Binder design notes: a 92-residue minibinder against a bacterial deacylase

The target is the bacterial Cys-tRNA(Pro)/Cys-tRNA(Cys) deacylase.

Target sequence: MSNKTAKTNAVRILDTNNISYELREYEVDEEHIDALHVANSLSVNPEGIYKTLVLKGNVEPFLVAVIPANTHLDMKKFAKVSGNKNCEMLPLKDLLNVTGYIRGGCSPIGMKKQFPTYIEELAILQDQICISAGKRGLQIILNPEDLKNLIEAKFEDITQFDS

Starting binder, the first running best: SDEEDAANAAEDRAYTATLSAENQQRLFQVKKEMMLFLRSLGMSLEERAKFFRKVYVKYILYPALELFYSPGGEFNKERLEAKIAELVEKFQ

In silico complex, binder last:
Amino acid sequence: MSNKTAKTNAVRILDTNNISYELREYEVDEEHIDALHVANSLSVNPEGIYKTLVLKGNVEPFLVAVIPANTHLDMKKFAKVSGNKNCEMLPLKDLLNVTGYIRGGCSPIGMKKQFPTYIEELAILQDQICISAGKRGLQIILNPEDLKNLIEAKFEDITQFDS
Amino acid sequence: SDEEDAANAAEDRAYTATLSAENQQRLFQVKKEMMLFLRSLGMSLEERAKFFRKVYVKYILYPALELFYSPGGEFNKERLEAKIAELVEKFQ
């Protein structure tokens, strides 16, 4: 029985839907929050670490992007695929109220409401990706197709690959 | 088939696990560049994924580090694109 790690809303949803996943804990280093550090702490490929971003659109009030942590969202691509003329990052002060999660602990699973969600399409190259479990220091490792289907997301080209 | 795709994915995973972290990242770079090139040819995500599953393990995986990286570790994008274009011609 795995009751030594408190279940988050995201984890309960995975259990309810019989989704296969792994949980990983890591020590939160508030000075070094980057994909390589998280990957080393979890013994996972840094290319498989995904971050969850929440945005405001002019058509859709709230939108979710799930992209590799070591990349940046392409605002033009994202606005286009989401059917918006323009988008901007949700101010950090609004994150908890909109999603129910705090910075560093924002999961694409189990937000307060279901928002249109887009996953970087290169996720299909991974057998598993690593996302926040909904609290700092806790990560979920799962199949990206399972994630897509669970949260009714779409795989789209939304990431900047050229610097 | 689904069975063939699963076997190829397992083979990719098993071989990749024998490599250094640096070489694992180099192989992932090859995968990413392949998908980006196929997109530049006008292929949909579904078409690119199907093509990738058909050719990657069989024709790309094992020779990739030697063919697409110099002894000094520099990635040869042009050689990868030429190889992928050759395979597209062969299998389209």

Structures and outcomes alike are computed, not measured: a model generates each interface, and a scoring step predicts from it how binding changes.

Trial 1 makes the double replacement F28L/R39K. Per the model, binding relative to the running best moves sharply downward, so the starting binder stays. In that binder, Phe28 on the second helix lies against the target's Glu47, Leu125 and Gln126, while Arg39, further along the same helix, forms salt bridges with the target's Glu121 and Asp157. With Leu28 and Lys39 the model settles on no pose it trusts, so there are no new contacts to compare. Leucine lacks the aromatic ring of phenylalanine, and lysine keeps the positive charge of arginine in a different shape. Either change could matter, and the pair cannot be separated.

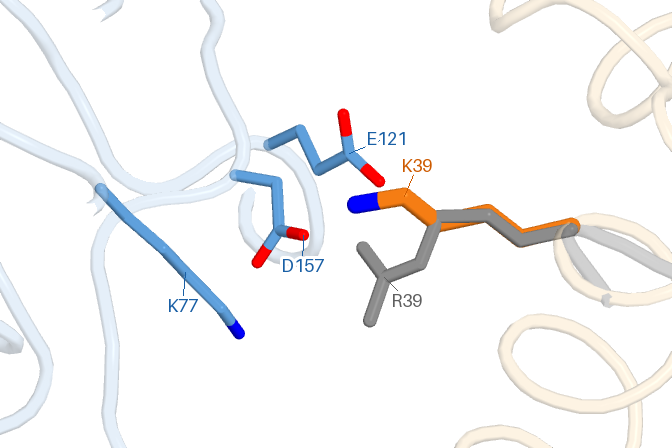
Close-up of R39K, with the variant laid onto the earlier pose: old side chain gray, new one orange, and the target's Lys77, Glu121 and Asp157 blue. Only one of the repeated predictions is pictured each time, with dashes for its possible hydrogen bonds; some don't hold up in repeat predictions, and the text doesn't count them.

Trial 2 is M35Y/L45V. If both replacements are made, binding to the target is predicted to be poorer, and neither is kept. Met35, in the middle of the second helix, sits on the target's Leu122, Ile124 and Leu125. Tyr35 still covers all three and adds Glu121. Leu45, on the third helix, fills space against the target's Glu121, Ile124 and Phe155, whereas Val45 keeps only slight contact with Glu121, Phe155 and Glu156. The binder's Arg53 gains a salt bridge with the target's Glu145, which evidently does not compensate. The smaller valine may leave a gap, though the trial does not isolate it from the tyrosine.

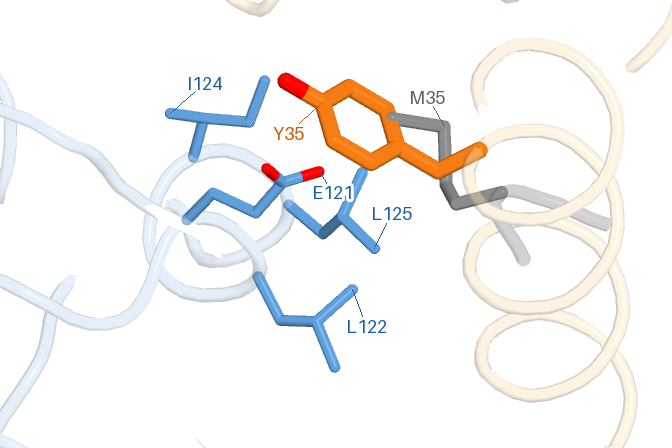
Close-up of M35Y with the target's Glu121, Leu122, Ile124 and Leu125.

Trial 3 takes up I84L/Q92R. Now, when it comes to this pair, predicted binding to the target stays about where it was, and the running best is unchanged. Residue 84 is on the fourth helix and residue 92 is at the very end of the chain. Neither holds a steady contact with the target before or after, although the modelled pose shifts. Side chains this remote from the target probably have little direct say in binding.

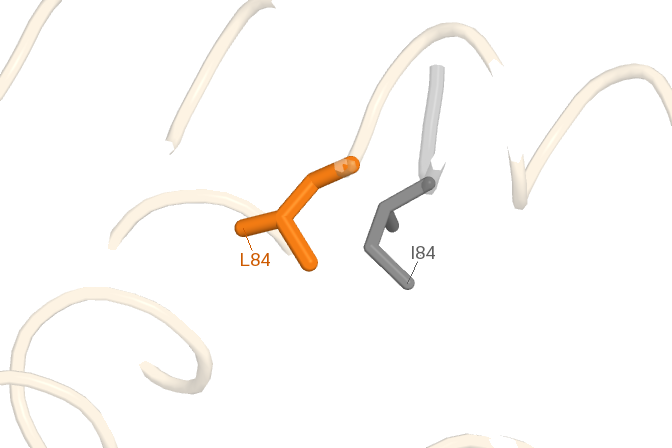
Close-up of I84L, where no target residue is close enough to be drawn.

Trial 4 is F28I/R48N. For this variant, the predicted binding affinity declines by a large margin, and the starting binder is retained. Phe28 gives up its contacts with the target's Glu47, Leu125 and Gln126, and Ile28 finds no steady partner. On the third helix, Arg48 loses its salt bridge with the target's Glu121, since asparagine carries no charge. The whole pose is also different, so the loss cannot be assigned to one position. Isoleucine is greasy but not aromatic, which may be part of the trouble.

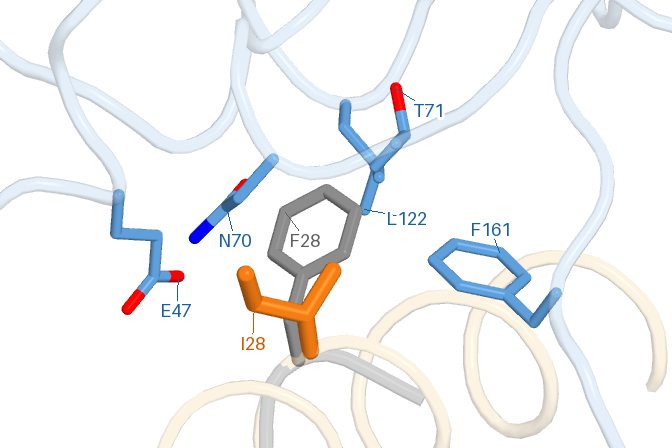
Close-up of F28I, with the old binder laid onto the new pose, and the target's Glu47, Asn70, Thr71, Leu122 and Phe161.

Trial 5 has a single replacement, K31E. It seems from the prediction that K31E, when placed in the running best, is inconsequential for binding, and Lys31 stays. Lys31 lies on the second helix with its side chain against the target's Leu125. Glu31 rests on the same leucine. The charge is reversed, but Lys31 has no salt bridge to lose in this pose, which may be why so little changes.

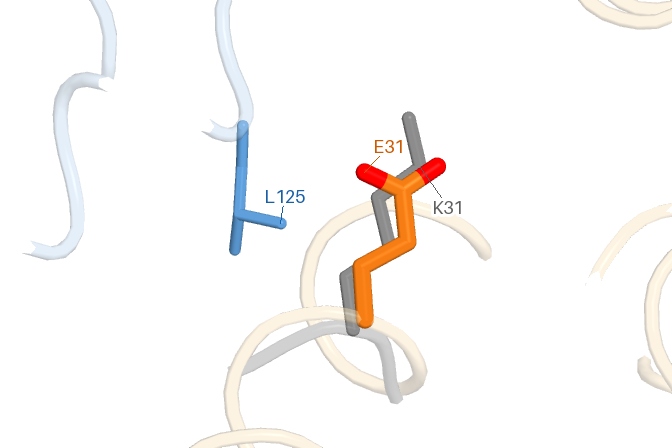
Close-up of K31E with the target's Leu125.

Trial 6 is R13F/M35D. Per the model, binding moves far downward relative to the running best, and both replacements are dropped. On the first helix, Arg13 loses its salt bridge with the target's Asp127, and Phe13 lies against Asn45 instead. Asp35 keeps contact with the target's Leu122 but not with Ile124 or Leu125, and its negative charge now sits near that of the target's Glu121. The pose shifts as well: Phe28 trades Leu125 and Gln126 for Thr71 and Leu122, and Lys31 gains a salt bridge with Glu47. An acid in a greasy patch beside another acid is a likely liability, but the loss of Arg13 is mixed in with it.

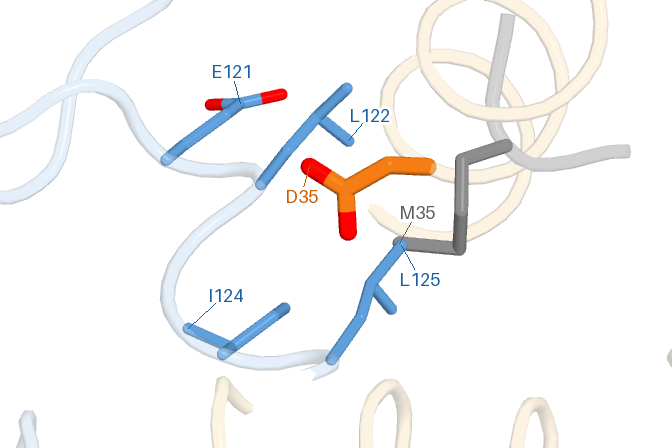
Close-up of M35D with the target's Glu121, Leu122, Ile124 and Leu125.

Trial 7 combines F28H/M35Q. If these go in together, predicted binding is likely to be much poorer, so the starting binder remains the reference. His28 touches the target's Glu47 and Thr71 but no longer Leu125 or Gln126. Gln35 holds on to Leu122 and Leu125 and loses Ile124. The pose shifts too. Both new side chains are more polar than the old ones, which probably suits the greasy part of this surface less well. Which of the two costs more is not resolved.

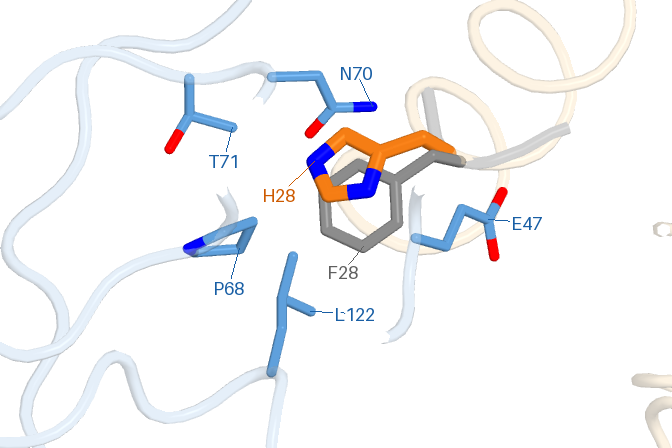
Close-up of F28H, with the old binder laid onto the new pose, and the target's Glu47, Pro68, Asn70, Thr71 and Leu122.

Trial 8 is Q25M/L36Q. Now, when it comes to this pair, predicted binding to the target gets better, and both replacements are carried forward in a new running best. Gln25, early in the second helix, has only a slight contact with the target's Pro46, while Met25 lies against Asn70. Leu36 gives up its packing on the target's Phe161, and Gln36 lies lightly near Lys77 and Asp157. The pose shifts: Ala9 now meets Asp127, Arg13 reaches Gln128, and Phe28 reaches Pro68 while leaving Leu125 and Gln126. A polar glutamine plausibly suits the charged neighbors at position 36, but the gain belongs to the pair.

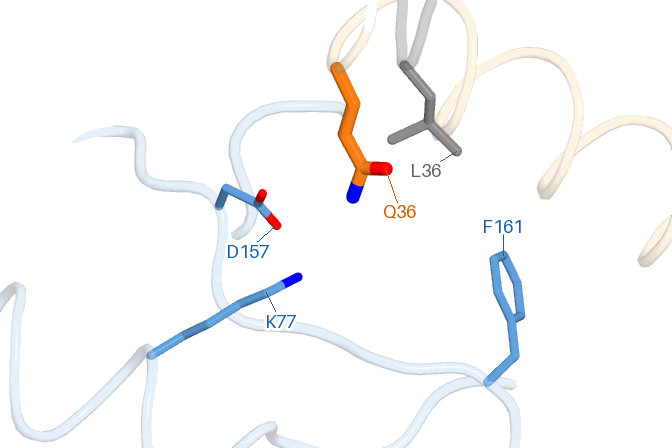
Close-up of L36Q with the target's Lys77, Asp157 and Phe161.

Trial 9 tests F28R/R48Y on the new running best. For this variant, the predicted affinity declines steeply, and nothing is carried forward. Phe28 now touches the target's Glu47, Pro68, Thr71, Leu122 and Phe161; Arg28 keeps only Pro68, Leu122 and Phe161. Arg48 gives up its salt bridge with Glu121, and Tyr48 lies on Leu125. Elsewhere, Arg39 loses its salt bridge with Asp157. A charged side chain is probably a poor stand-in for phenylalanine among these mostly greasy neighbors, though the lost salt bridges may contribute.

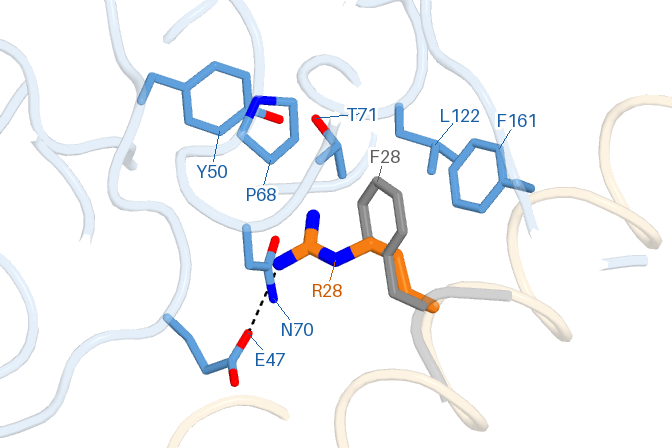
Close-up of F28R with the target's Glu47, Tyr50, Pro68, Asn70, Thr71, Leu122 and Phe161.

Trial 10 is K32I/A49F. It seems from the prediction that this pair, when placed in the running best, is unfavorable to binding, and it is set aside. Lys32, on the second helix, has salt bridges with the target's Glu120 and Asp157, a hydrogen bond to Thr159 and packing on Leu122 and Phe161, with the like charge of Lys77 close by. Ile32 keeps only Phe161. On the third helix, Phe49 rests on Ile124 just as Ala49 does. Isoleucine cannot replace the polar contacts, but the bulkier residue 49 could also be at fault.

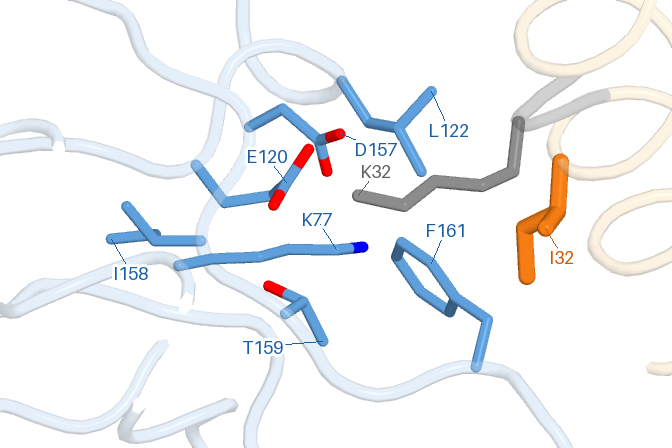
Close-up of K32I with the target's Lys77, Glu120, Leu122, Asp157, Ile158, Thr159 and Phe161.

Trial 11 makes A17E/R39S. Per the model, binding moves downward relative to the running best, which stands. Ala17, on the first helix, is only lightly in contact with the target's Asn45, and Glu17 lies against it more fully. Arg39 has salt bridges with Glu121 and Asp157, and Ser39 has no steady contact at all. Serine is short and uncharged, so the loss of both salt bridges is the likelier cause, though Glu17 is not ruled out.

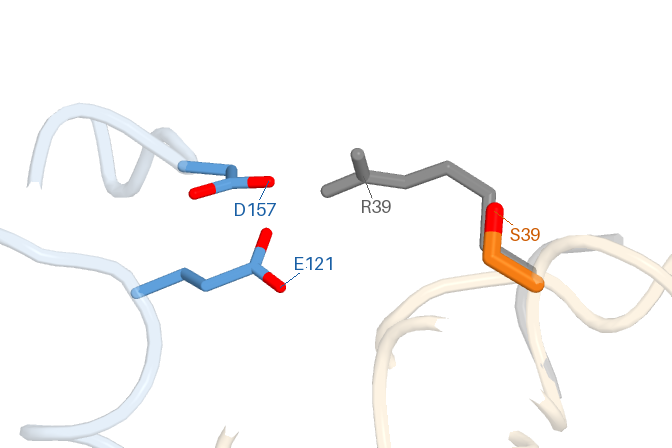
Close-up of R39S with the target's Glu121 and Asp157.

Trial 12 is A17S alone. If this replacement is made, predicted binding is likely to be comparable, and Ala17 is kept. Both alanine and serine have only slight contact with the target's Asn45. The two side chains are similarly small, which fits the lack of change.

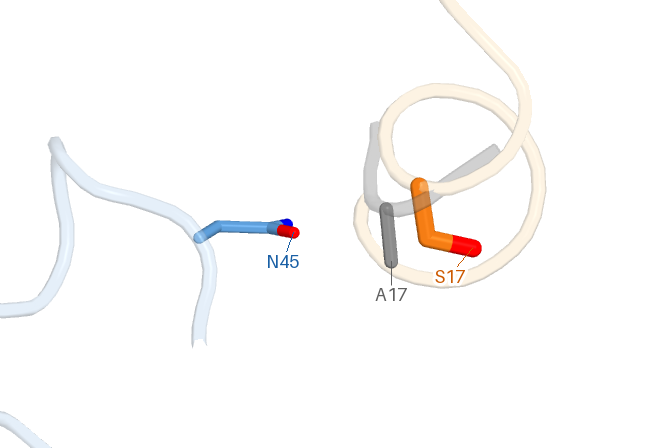
Close-up of A17S with the target's Asn45.

Trial 13 returns to position 32 with K32H alone. Now, with this one, predicted binding to the target gets better, and His32 joins Met25 and Gln36 in the running best. Lys32 gives up its salt bridges with Glu120 and Asp157 and its hydrogen bond to Thr159, and it also leaves the like charge of Lys77. His32 keeps just the packing on Phe161. A shorter contact list does not readily explain a gain. One possibility is that histidine's aromatic ring suits Phe161, something Ile32 could not offer.

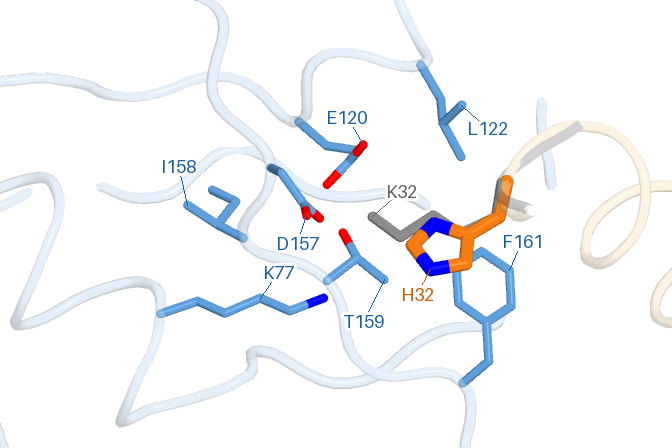
Close-up of K32H with the target's Lys77, Glu120, Leu122, Asp157, Ile158, Thr159 and Phe161.

Trial 14 is A6S/R13P. For this variant, the predicted binding affinity declines, and the running best is unchanged. Residue 6 has no steady contact with the target in either form. Arg13 has a salt bridge with Asp127, packing on Gln128 and a hydrogen bond from its backbone to Asn45; Pro13 has none of these. Arg53 picks up a salt bridge with Asp127, evidently without making up the difference. Proline lacks the charge and tends to disturb a helix, so it is the likelier cause.

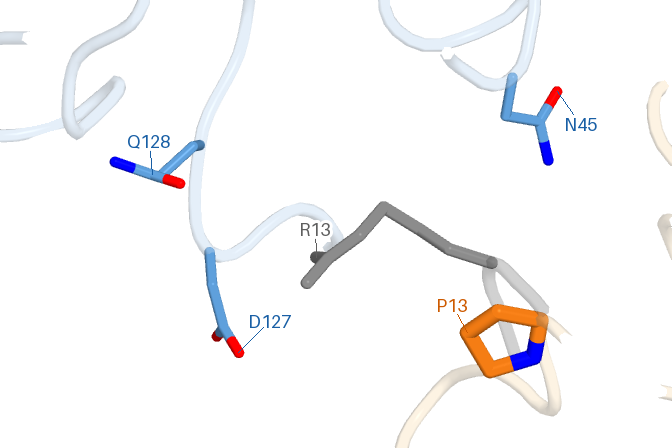
Close-up of R13P with the target's Asn45, Asp127 and Gln128.

Trial 15 is T16S/Q29Y. It seems from the prediction that this pair, placed in the running best, is inconsequential for binding, and it is not adopted. Ser16 touches the target's Asn45 more lightly than Thr16 does, and Tyr29 lies on Phe161 as Gln29 does. The backbone hydrogen bond from Arg13 to Asn45 is lost. Any small gains and losses appear to cancel.

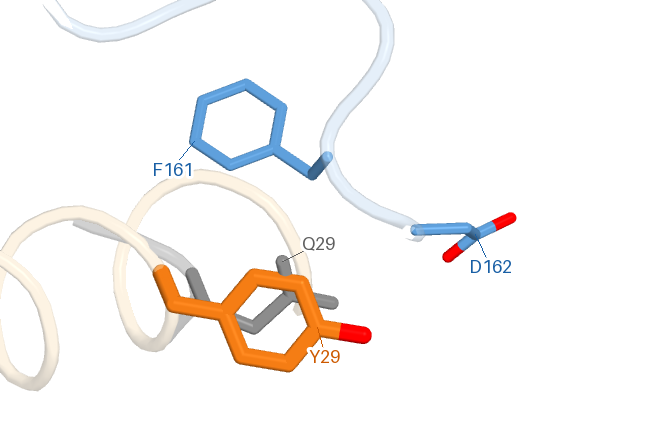
Close-up of Q29Y with the target's Phe161 and Asp162.

The overall best is therefore the starting binder with Q25M, L36Q and K32H, predicted to bind far better than the start.

Final binder: SDEEDAANAAEDRAYTATLSAENQMRLFQVKHEMMQFLRSLGMSLEERAKFFRKVYVKYILYPALELFYSPGGEFNKERLEAKIAELVEKFQ

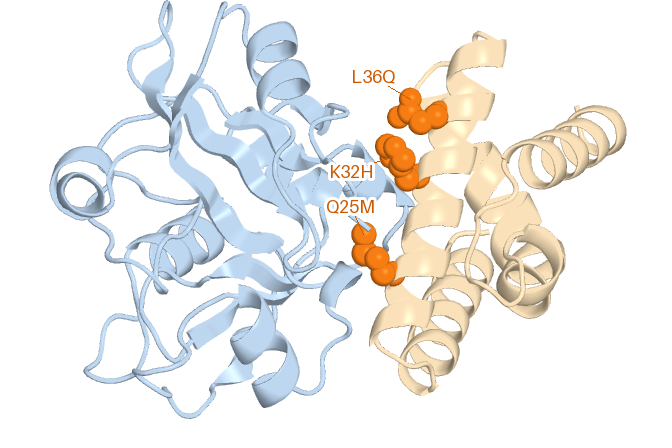
The whole final complex, with the target pale blue, the binder pale orange, and the side chains that differ from the start shown as orange spheres.

What the predictions favor for this target is a greasy center with arginines around it. Position 28 calls for phenylalanine, set among Glu47, Pro68, Thr71, Leu122 and Phe161: leucine, isoleucine, histidine and arginine all come with large predicted losses, though always alongside a second replacement. Position 35 favors methionine on Leu122 and Leu125; tyrosine, glutamine and especially an acid near Glu121 are best avoided, with the same caveat. Leu45 is worth keeping at its size. Arginine suits positions 13, 39 and 48, where it meets the target's Asp127 or Glu121, and no replacement tried there helps. Next to Phe161, histidine at position 32 is the one gain seen in isolation. Methionine at 25 and glutamine at 36, which hydrogen-bonds to Asp157 in the final model, are favored as a pair. Serine at 17 and changes at the remote positions 84 and 92 matter little, so effort is better spent on the second helix and the arginines.